# Replacements in an antibody Fv directed at a DUF4274 protein

The surface covered by the binder belonged to a DUF4274 domain-containing protein from Alphaproteobacteria. It was built from short helices and connecting loops, and it mixed aromatic side chains with acidic ones. The binder was an antibody Fv of 227 residues. All structures and binding effects described here were predicted from modelled interfaces, and none was measured.

Target sequence: MDTAGTMELEPDYRRLKAAWELGYRNREDALHLLFLAWMHWADPPFVTGMTDDPDAENLWLAIFSYFDGEDSADAEFLHVAGLMACIFPWGLGDEVEWASRATRMKERSLDLKPDGFSPEDFLGRSDYGDYFAHQARVSAAQ

Starting Fv: VH: EVKLEESGGGLVQPGGSMKLSCAASGFDSSAHFMDWVRQSPEKGLEWVAEISNSLQNYATNYAESVKGRFTISRDDSRSVVYLQMNNLKPEDTGIYYCTGRRLAYWGQGTTLTVSS VL: DIVLTQSPASLAVSLGQRATISCRASESISVEGYTGLNWFQQKAGQPPKFLIYAASNLVSGVPARFSGSGSGTDFSLIIHPVEEDDTAVYFCQQRYRSRITFGGGTKLEIK

Backbone model:
């Protein structure tokens, strides 16, 4: 969870996006960049402190495709991408289509990892980890 | 520094037409979805229409009460959003706000009165 | 569409006391631990302004005397202690899918 109540999302986004544009492909960095791209249009800019990036939605879709999208064999990718699309389906395109895809990604993630994800799976993984550890705690309590 | 400035409101008779404009400055409006929200004493705040960005092929969505009568559009080269309103009814009377980035930014509004 | 029902419609509160404004959704608006219930403040002659997002998170610059809570269908905005500057109409707002809806508003007056 946020230790200071403020995330430093912009510097990490700029660094990871620059590496991505140069062709660098590392799984952990790609997951973090997916999350950071999502934060550009999911929450208001006065919440995240991030500047506008007109490329953020397209970048999210590009990283989504890099992981093979909903056909991915990566349970964690399916879990986090599914959550992002489930919360804000309208921001990715056709809302009905993306809501349906989010459901299938969640189901496929559980097929690949039947125990699902716990807060421990996300410990020590920067802002990405803090966000999804918190989400895992809230989901377990409901 | 973020500014949304609506214009084009006024008095119009039932069945008439009116076009509203919203000039955006202080942010990159072309990257964001833009909306119109109206307000009247009878209905309070009511979302009217949305237009997406170029990545979403400028897809539009409308409240059921205005579908078929209102058209939202945008000209990103001029940073302007429009609302074309046809076949106006008395219940369309209200203050029309231009909004950006999913209601994070609001203009001061322009008043439309539909009355005979 | 999801209907948001606010209560009370108007509220008069003495300076320094607690104001509680309720918003009830016609169906759950919580999605995987995220709750897209926002609160707006509208002072006379002004457009609405963002006050609280995602049920409980204060927008930067909003005084700590404002707080929000709730999940599922039942939400509250609490103002404590109430000050003169808080005279306004307060709206809850949600977005479950593409259709934004608003509560009917609660007028707060300081007595």
């Amino acid at each position: 969870m946020d230790t200071a109540g403020t995330m430093e999302l912009e510097p990490d986004y700029r660094r990871l996006k620059a590496a991505w544009e140069l062709g660098y492909r590392n799984r952990e960095d790609a997951l973090h960049l997916l999350f950071l791209a999502w934060m550009h249009w999911a929450d208001p800019p006065f919440v995240t402190g991030m500047t506008d990036d007109p490329d953020a939605e397209n970048l999210w879709l590009a990283i989504f495709s890099y992981f093979d999208g909903e056909d991915s064999a990566d349970a964690e990718f399916l879990h986090v991408a599914g959550l992002m699309a489930c919360i804000f389906p309208w921001g990715l395109g056709d809302e009905v289509e993306w809501a349906s895809r989010a459901t299938r990604m969640k189901e496929r993630s559980l097929d690949l990892k039947p125990d699902g994800f716990s807060p421990e799976d996300f410990l020590g993984r920067s802002d990405y980890g803090d966000y999804f550890a918190h989400q895992a705690r809230v989901s377990a309590a409901q | 520094e973020v500014k949304l400035e609506e214009s084009g409101g006024g008095l119009v008779q039932p069945g008439g037409s009116m076009k509203l404009s919203c000039a955006a400055s202080g942010f990159d409006s072309s990257a964001h979805f833009m909306d119109w929200v109206r307000q009247s004493p009878e209905k309070g705040l009511e979302w009217v229409a949305e237009i997406s960005n170029s990545l979403q092929n400028y897809a539009t969505n409308y409240a059921e009460s205005v579908k078929g009568r209102f058209t939202i559009s945008r000209d990103d080269s001029r940073s302007v959003v429009y609302l074309q309103m046809n076949n106006l009814k008395p219940e369309d009377t209200g203050i029309y706000y231009c909004t950006g980035r999913r209601l994070a930014y609001w203009g001061q509004g322009t008043t439309l009165t539909v009355s005979s | 569409d999801i209907v948001l029902t606010q209560s009370p419609a108007s509220l008069a509160v003495s300076l320094g006391q607690r104001a509680t404004i309720s918003c009830r959704a016609s169906e759950s608006i919580s999605v995987e631990g995220y709750t897209g219930l926002n609160w707006f403040q509208q002072k006379a002659g002004q457009p609405p302004k963002f006050l609280i997002y995602a049920a409980s998170n204060l927008v930067s610059g909003v005084p700590a005397r404002f707080s929000g809570s709730g999940s599922g269908t039942d939400f509250s905005l609490i103002i404590h202690p109430v000050e003169e500057d808080d005279t306004a109409v307060y709206f809850c707002q949600q977005r479950y899918r593409s259709r934004i809806t608003f509560g009917g508003g609660t007028k707060l007056e300081i007595k």

Residues are numbered sequentially along each chain, without an antibody numbering scheme. H: marks the heavy chain, L: marks the light chain, and unprefixed residues belong to the target. Each mutant was made from the best design at that point, called the parent, and compared with it. The starting Fv could not be placed on the target with confidence.

## The light chain and the heavy-chain loops

With H:N53->D + L:Y53->K + L:R97->K in place, the target was predicted to be engaged less well than by the parent. The replacements added an acid to CDR-H2, exchanged a framework aromatic for a cation and swapped one base for another in CDR-L3. Neither design had a reliable pose, so no contact could explain the decline.

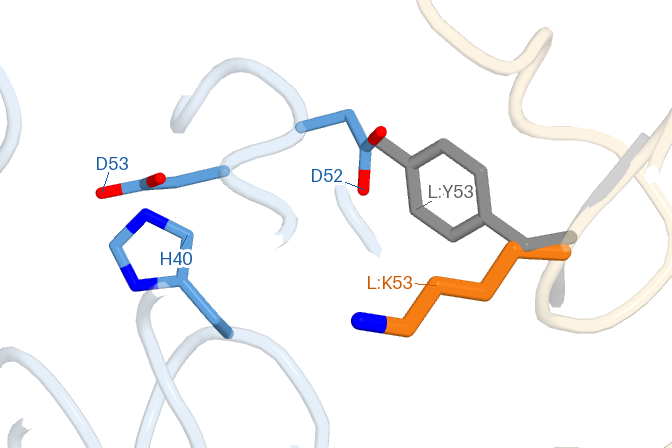
The site of L:Y53->K near H40, D52 and D53, with the old binder laid onto the new pose, the old side chain gray, the new one orange and target residues blue. Here and below, any dashes link polar atoms that lie close in one sampled model; the description keeps to bonds found in a majority of the models.

The binder bearing L:E32->H was expected to stick to the target less well than the parent. A CDR-L1 carboxylate became a largely neutral ring. The negative charge may have been useful, although the uncertain placement revealed no partner for it.

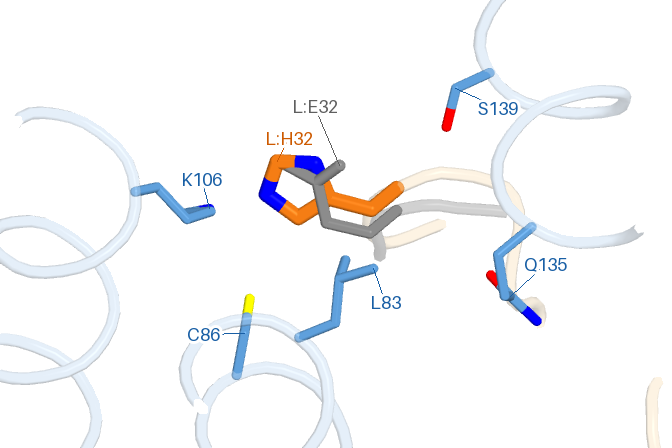
L:E32->H with target residues L83, C86, K106, Q135 and S139.

Relative to the parent, H:R102->G made the computed interaction weaker. Glycine removed a long CDR-H3 side chain and allowed the backbone more freedom. Either change could have mattered, and the binding mode remained unresolved.

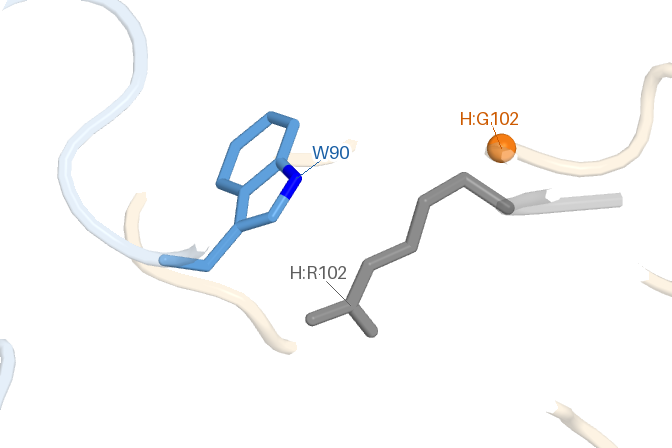
H:R102->G beside target residue W90.

In the L:V59->H mutant, the modelled interaction was weakened. A small hydrophobic side chain in CDR-L2 gave way to a larger, more polar one, but there were no dependable contacts to interpret.

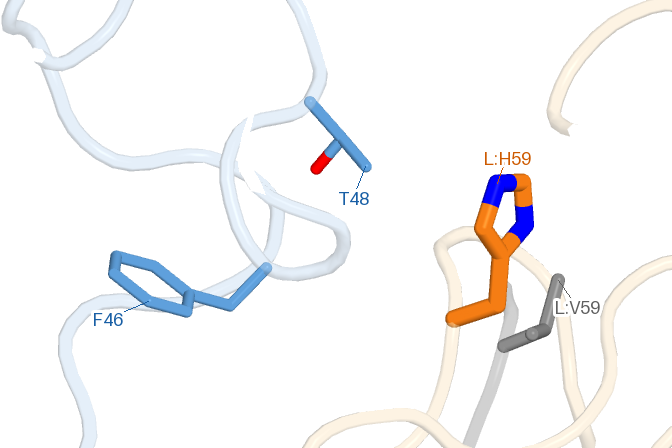
L:V59->H with target residues F46 and T48.

For L:E32->S, predicted affinity was lower than the parent's. Serine and histidine differ greatly in size, yet both had fared worse than glutamate. This suggested that the lost charge was responsible, though the pose was again uncertain.

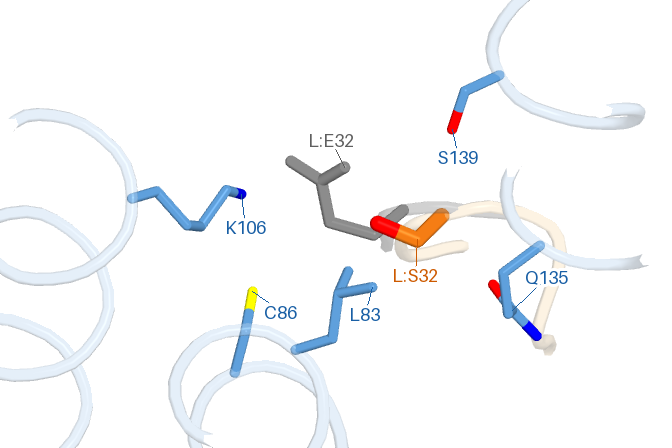
L:E32->S with target residues L83, C86, K106, Q135 and S139.

H:R102->K + L:S98->T rendered the binder less potent in the prediction. Both replacements were conservative, keeping a cation in CDR-H3 and a hydroxyl in CDR-L3. Without a settled pose, neither could be singled out.

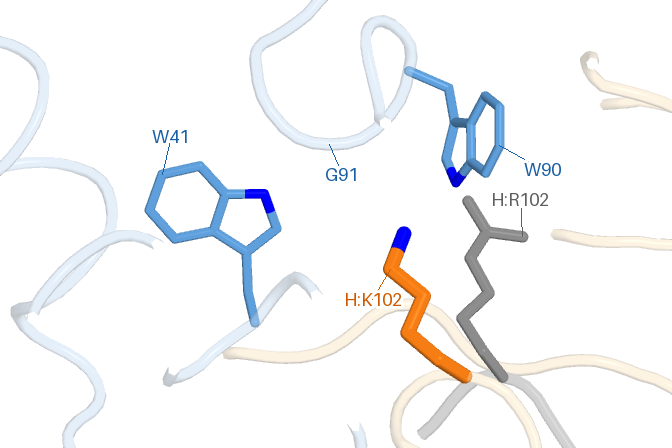
H:R102->K with target residues W41, W90 and G91.

With H:L55->F + H:R101->H + L:E32->F in place, computed engagement of the target was poorer than the parent's. Rings entered CDR-H2, CDR-H3 and CDR-L1, and the mutant still lacked a trustworthy placement. Losing L:E32 might have been enough, given the single replacements there.

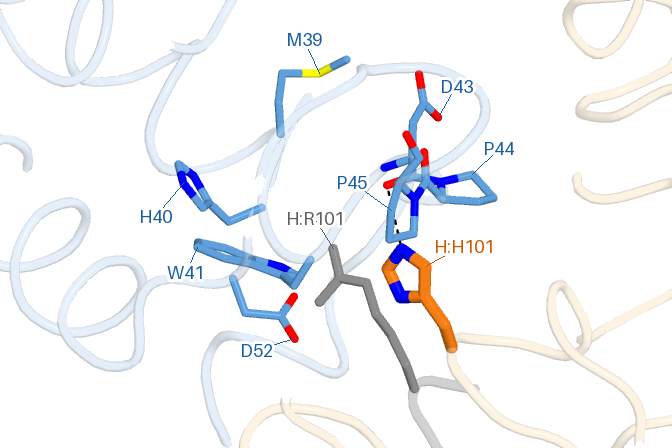
H:R101->H with target residues including H40, W41, D43 and D52.

The binder bearing H:D28->E + H:L55->Y + H:R101->Q was predicted to stick about as well as the parent. It had a longer acid in CDR-H1, an aromatic in CDR-H2 and a neutral amide in CDR-H3. A tie between two poorly placed designs said little about these positions, and the starting Fv remained the parent.

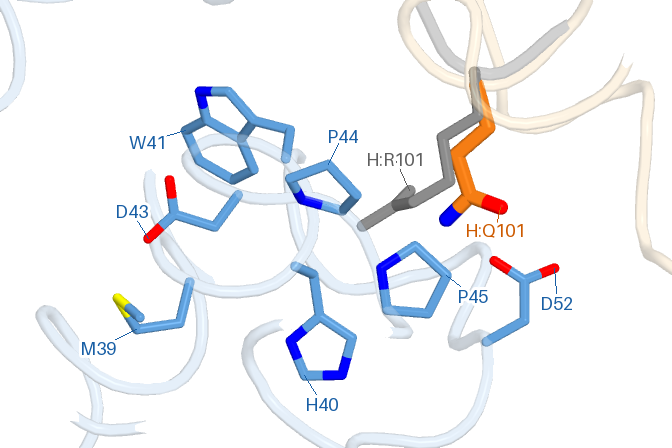
H:R101->Q with target residues including H40, W41, D43 and D52.

## The heavy chain around W41, D52 and W90

Relative to the parent, H:S52->K made the predicted interaction far stronger. A confident pose emerged, in which the CDR-H2 lysine hydrogen-bonded to the backbone of W90 and G93. Carbonyl oxygens near a helix end often lack partners, and lysine probably reached acceptors that were too distant for serine. This mutant became the parent.

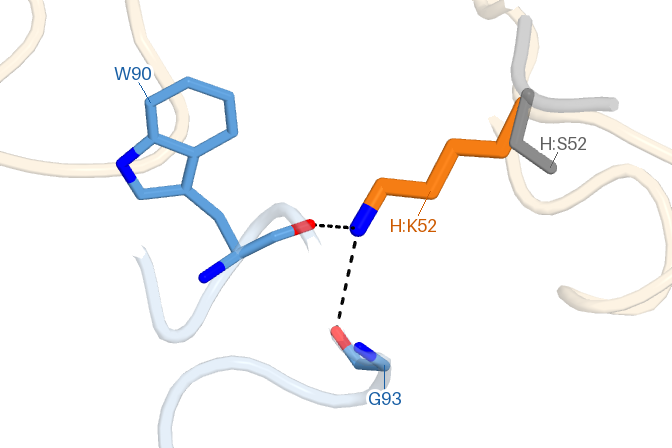
H:S52->K with target residues W90 and G93.

In the H:H32->Y + H:R102->Q mutant, the modelled interaction was strengthened. The CDR-H1 histidine had hydrogen-bonded to D52, whereas tyrosine lay against both W41 and D52. Glutamine kept the arginine's contact with W90 but gave up its hydrogen bond to the A42 backbone.

Nearby, H:F33 gained contact with W41 and H:Y105 formed a hydrogen bond to D52, while L:V31 lost contact with C86. Better aromatic cover of W41 was a plausible source of the gain, although the replacements were not tested separately. Both were carried forward.

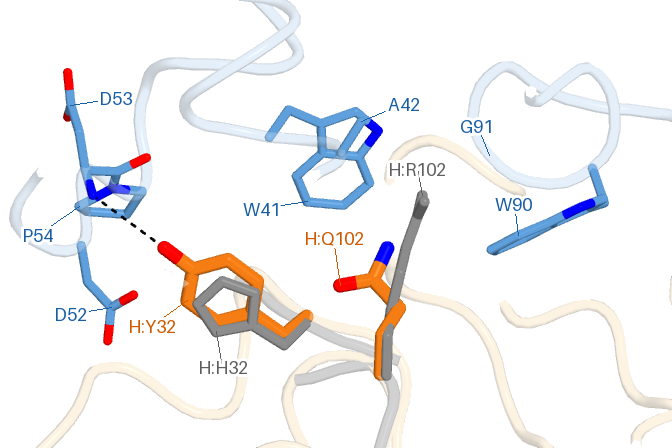
H:R102->Q + H:H32->Y with target residues including W41, A42, D52 and W90.

For H:D28->N + H:R101->S + L:R95->Y, predicted affinity was far lower than the parent's. The pose was no longer reliable. In the parent, H:D28 had rested against P54 and L:R95 against W90, while H:R101 had formed a salt bridge with D52 and hydrogen bonds to the backbone of H40, W41 and D43.

Serine could supply neither the reach nor the charge for that network, making H:R101 the likeliest cause, though it was not isolated. The earlier tolerance of glutamine there had come in a design with no established pose to lose. The parent was retained.

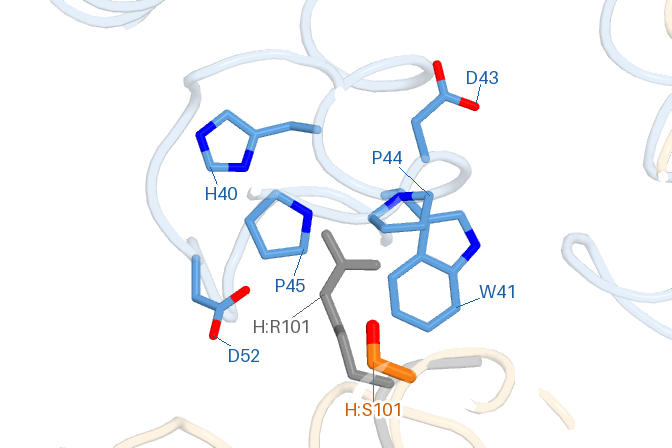
H:R101->S near H40, W41, D43 and D52, with the mutant laid onto the earlier design's pose.

## The contacts around I87 and G93

H:K52->M + L:Y34->M rendered the binder far less potent in the prediction. This mutant also could not be placed confidently. Methionine approximates lysine in length but lacks the ammonium group that had bonded to W90 and G93. Together with the serine result, this pointed to the lysine, although removing the L:Y34 ring from I87 and F88 may have contributed. Neither replacement was kept.

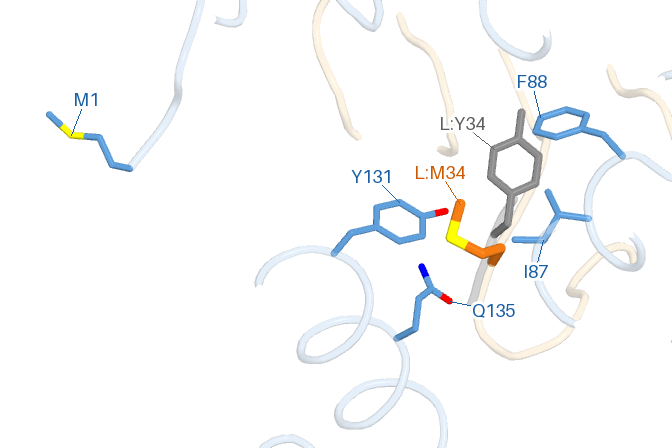
L:Y34->M with target residues including I87, F88, Y131 and Q135.

With H:D28->T + L:Y34->N + L:G36->L in place, the target was predicted to be engaged better than by the parent. Threonine preserved the contact with P54, so an acid was evidently unnecessary there. Asparagine relinquished F88, stayed against I87 and added a hydrogen bond to Q135, which methionine could hardly have matched. Leucine only grazed I87, where glycine had made no consistent contact.

In CDR-L3, L:S98 came to rest on W90, while L:R97 lost its contact and salt bridge with E95. The gain could not be assigned to any one replacement, and all were carried forward.

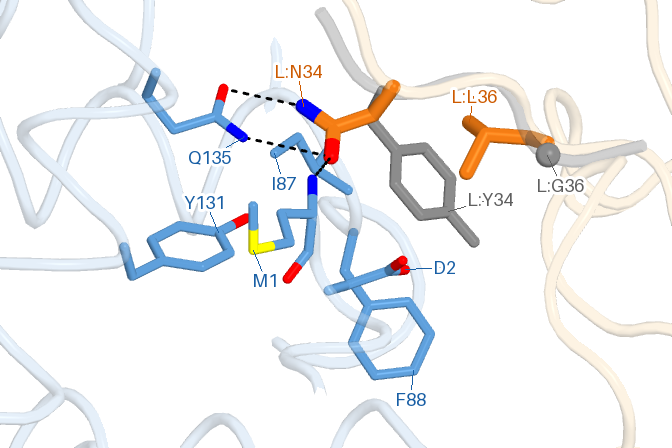
L:Y34->N + L:G36->L with target residues including I87, F88, Y131 and Q135.

## The acidic residues D43, D52 and E57

The binder bearing H:Q56->H + H:Y105->T + L:Y53->K was expected to stick far less well than the parent. Histidine retained the glutamine's hydrogen bonds to E57 and the L92 backbone, and added contacts along G91 to G93. Threonine, however, no longer reached D52. Lysine made a salt bridge with D43 but abandoned the tyrosine's contacts with P44 and V47.

H:Y32 gained a hydrogen bond to D52, and L:E32 met L83. However, H:Y32 and H:F33 both left W41, and H:R101 lost its bond to H40. The new contacts apparently could not compensate for the two tyrosines and the disturbance around W41, so the parent stood.

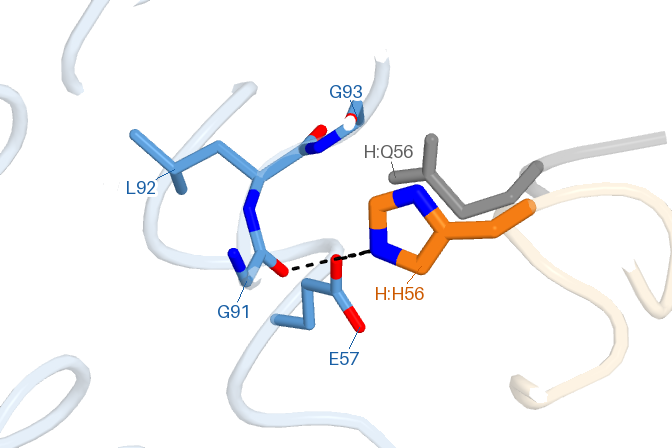
H:Q56->H with target residues E57, G91, L92 and G93.

## What the target favored

The best design carried H:D28->T + H:H32->Y + H:S52->K + H:R102->Q + L:Y34->N + L:G36->L. It had a confident interface and was predicted to bind far better than the starting Fv.

Final Fv: VH: EVKLEESGGGLVQPGGSMKLSCAASGFTSSAYFMDWVRQSPEKGLEWVAEIKNSLQNYATNYAESVKGRFTISRDDSRSVVYLQMNNLKPEDTGIYYCTGRQLAYWGQGTTLTVSS VL: DIVLTQSPASLAVSLGQRATISCRASESISVEGNTLLNWFQQKAGQPPKFLIYAASNLVSGVPARFSGSGSGTDFSLIIHPVEEDDTAVYFCQQRYRSRITFGGGTKLEIK

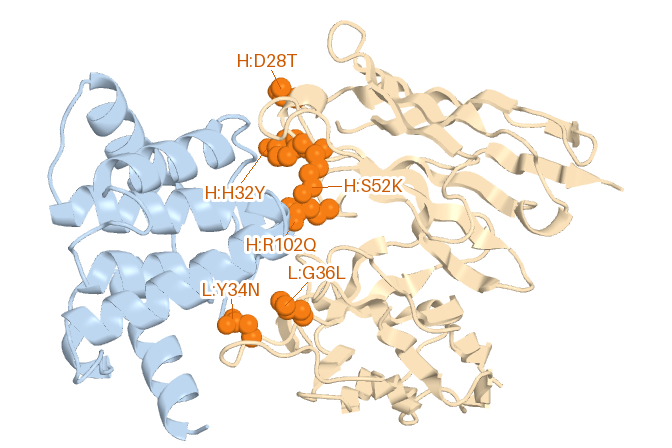
The final complex, with the target pale blue, the binder pale orange and side chains that differ from the start shown as orange spheres.

The predictions favored long, positively charged donors directed at the target's backbone. Lysine at H:52, facing W90 and G93, had the clearest support. Arginine at H:101 appeared to anchor H40, W41, D43 and D52.

Around these anchors, the models favored aromatics at H:32 and H:33 over W41, tyrosine at H:105 reaching D52, and tyrosine at L:53 covering D43, P44 and V47. Amides suited H:102, which in the final model met W41 and F88, and L:34, beside Q135. The final pose also offered explanations for earlier results, since L:E32 formed a salt bridge with K106 and L:V59 lay against F46.

The predictions argued against shortening or neutralizing the anchors, removing the L:E32 charge, or placing histidine at L:59 or glycine at H:102. They also disfavored combinations that gave up the tyrosines at H:105 or L:53, even when a new salt bridge formed.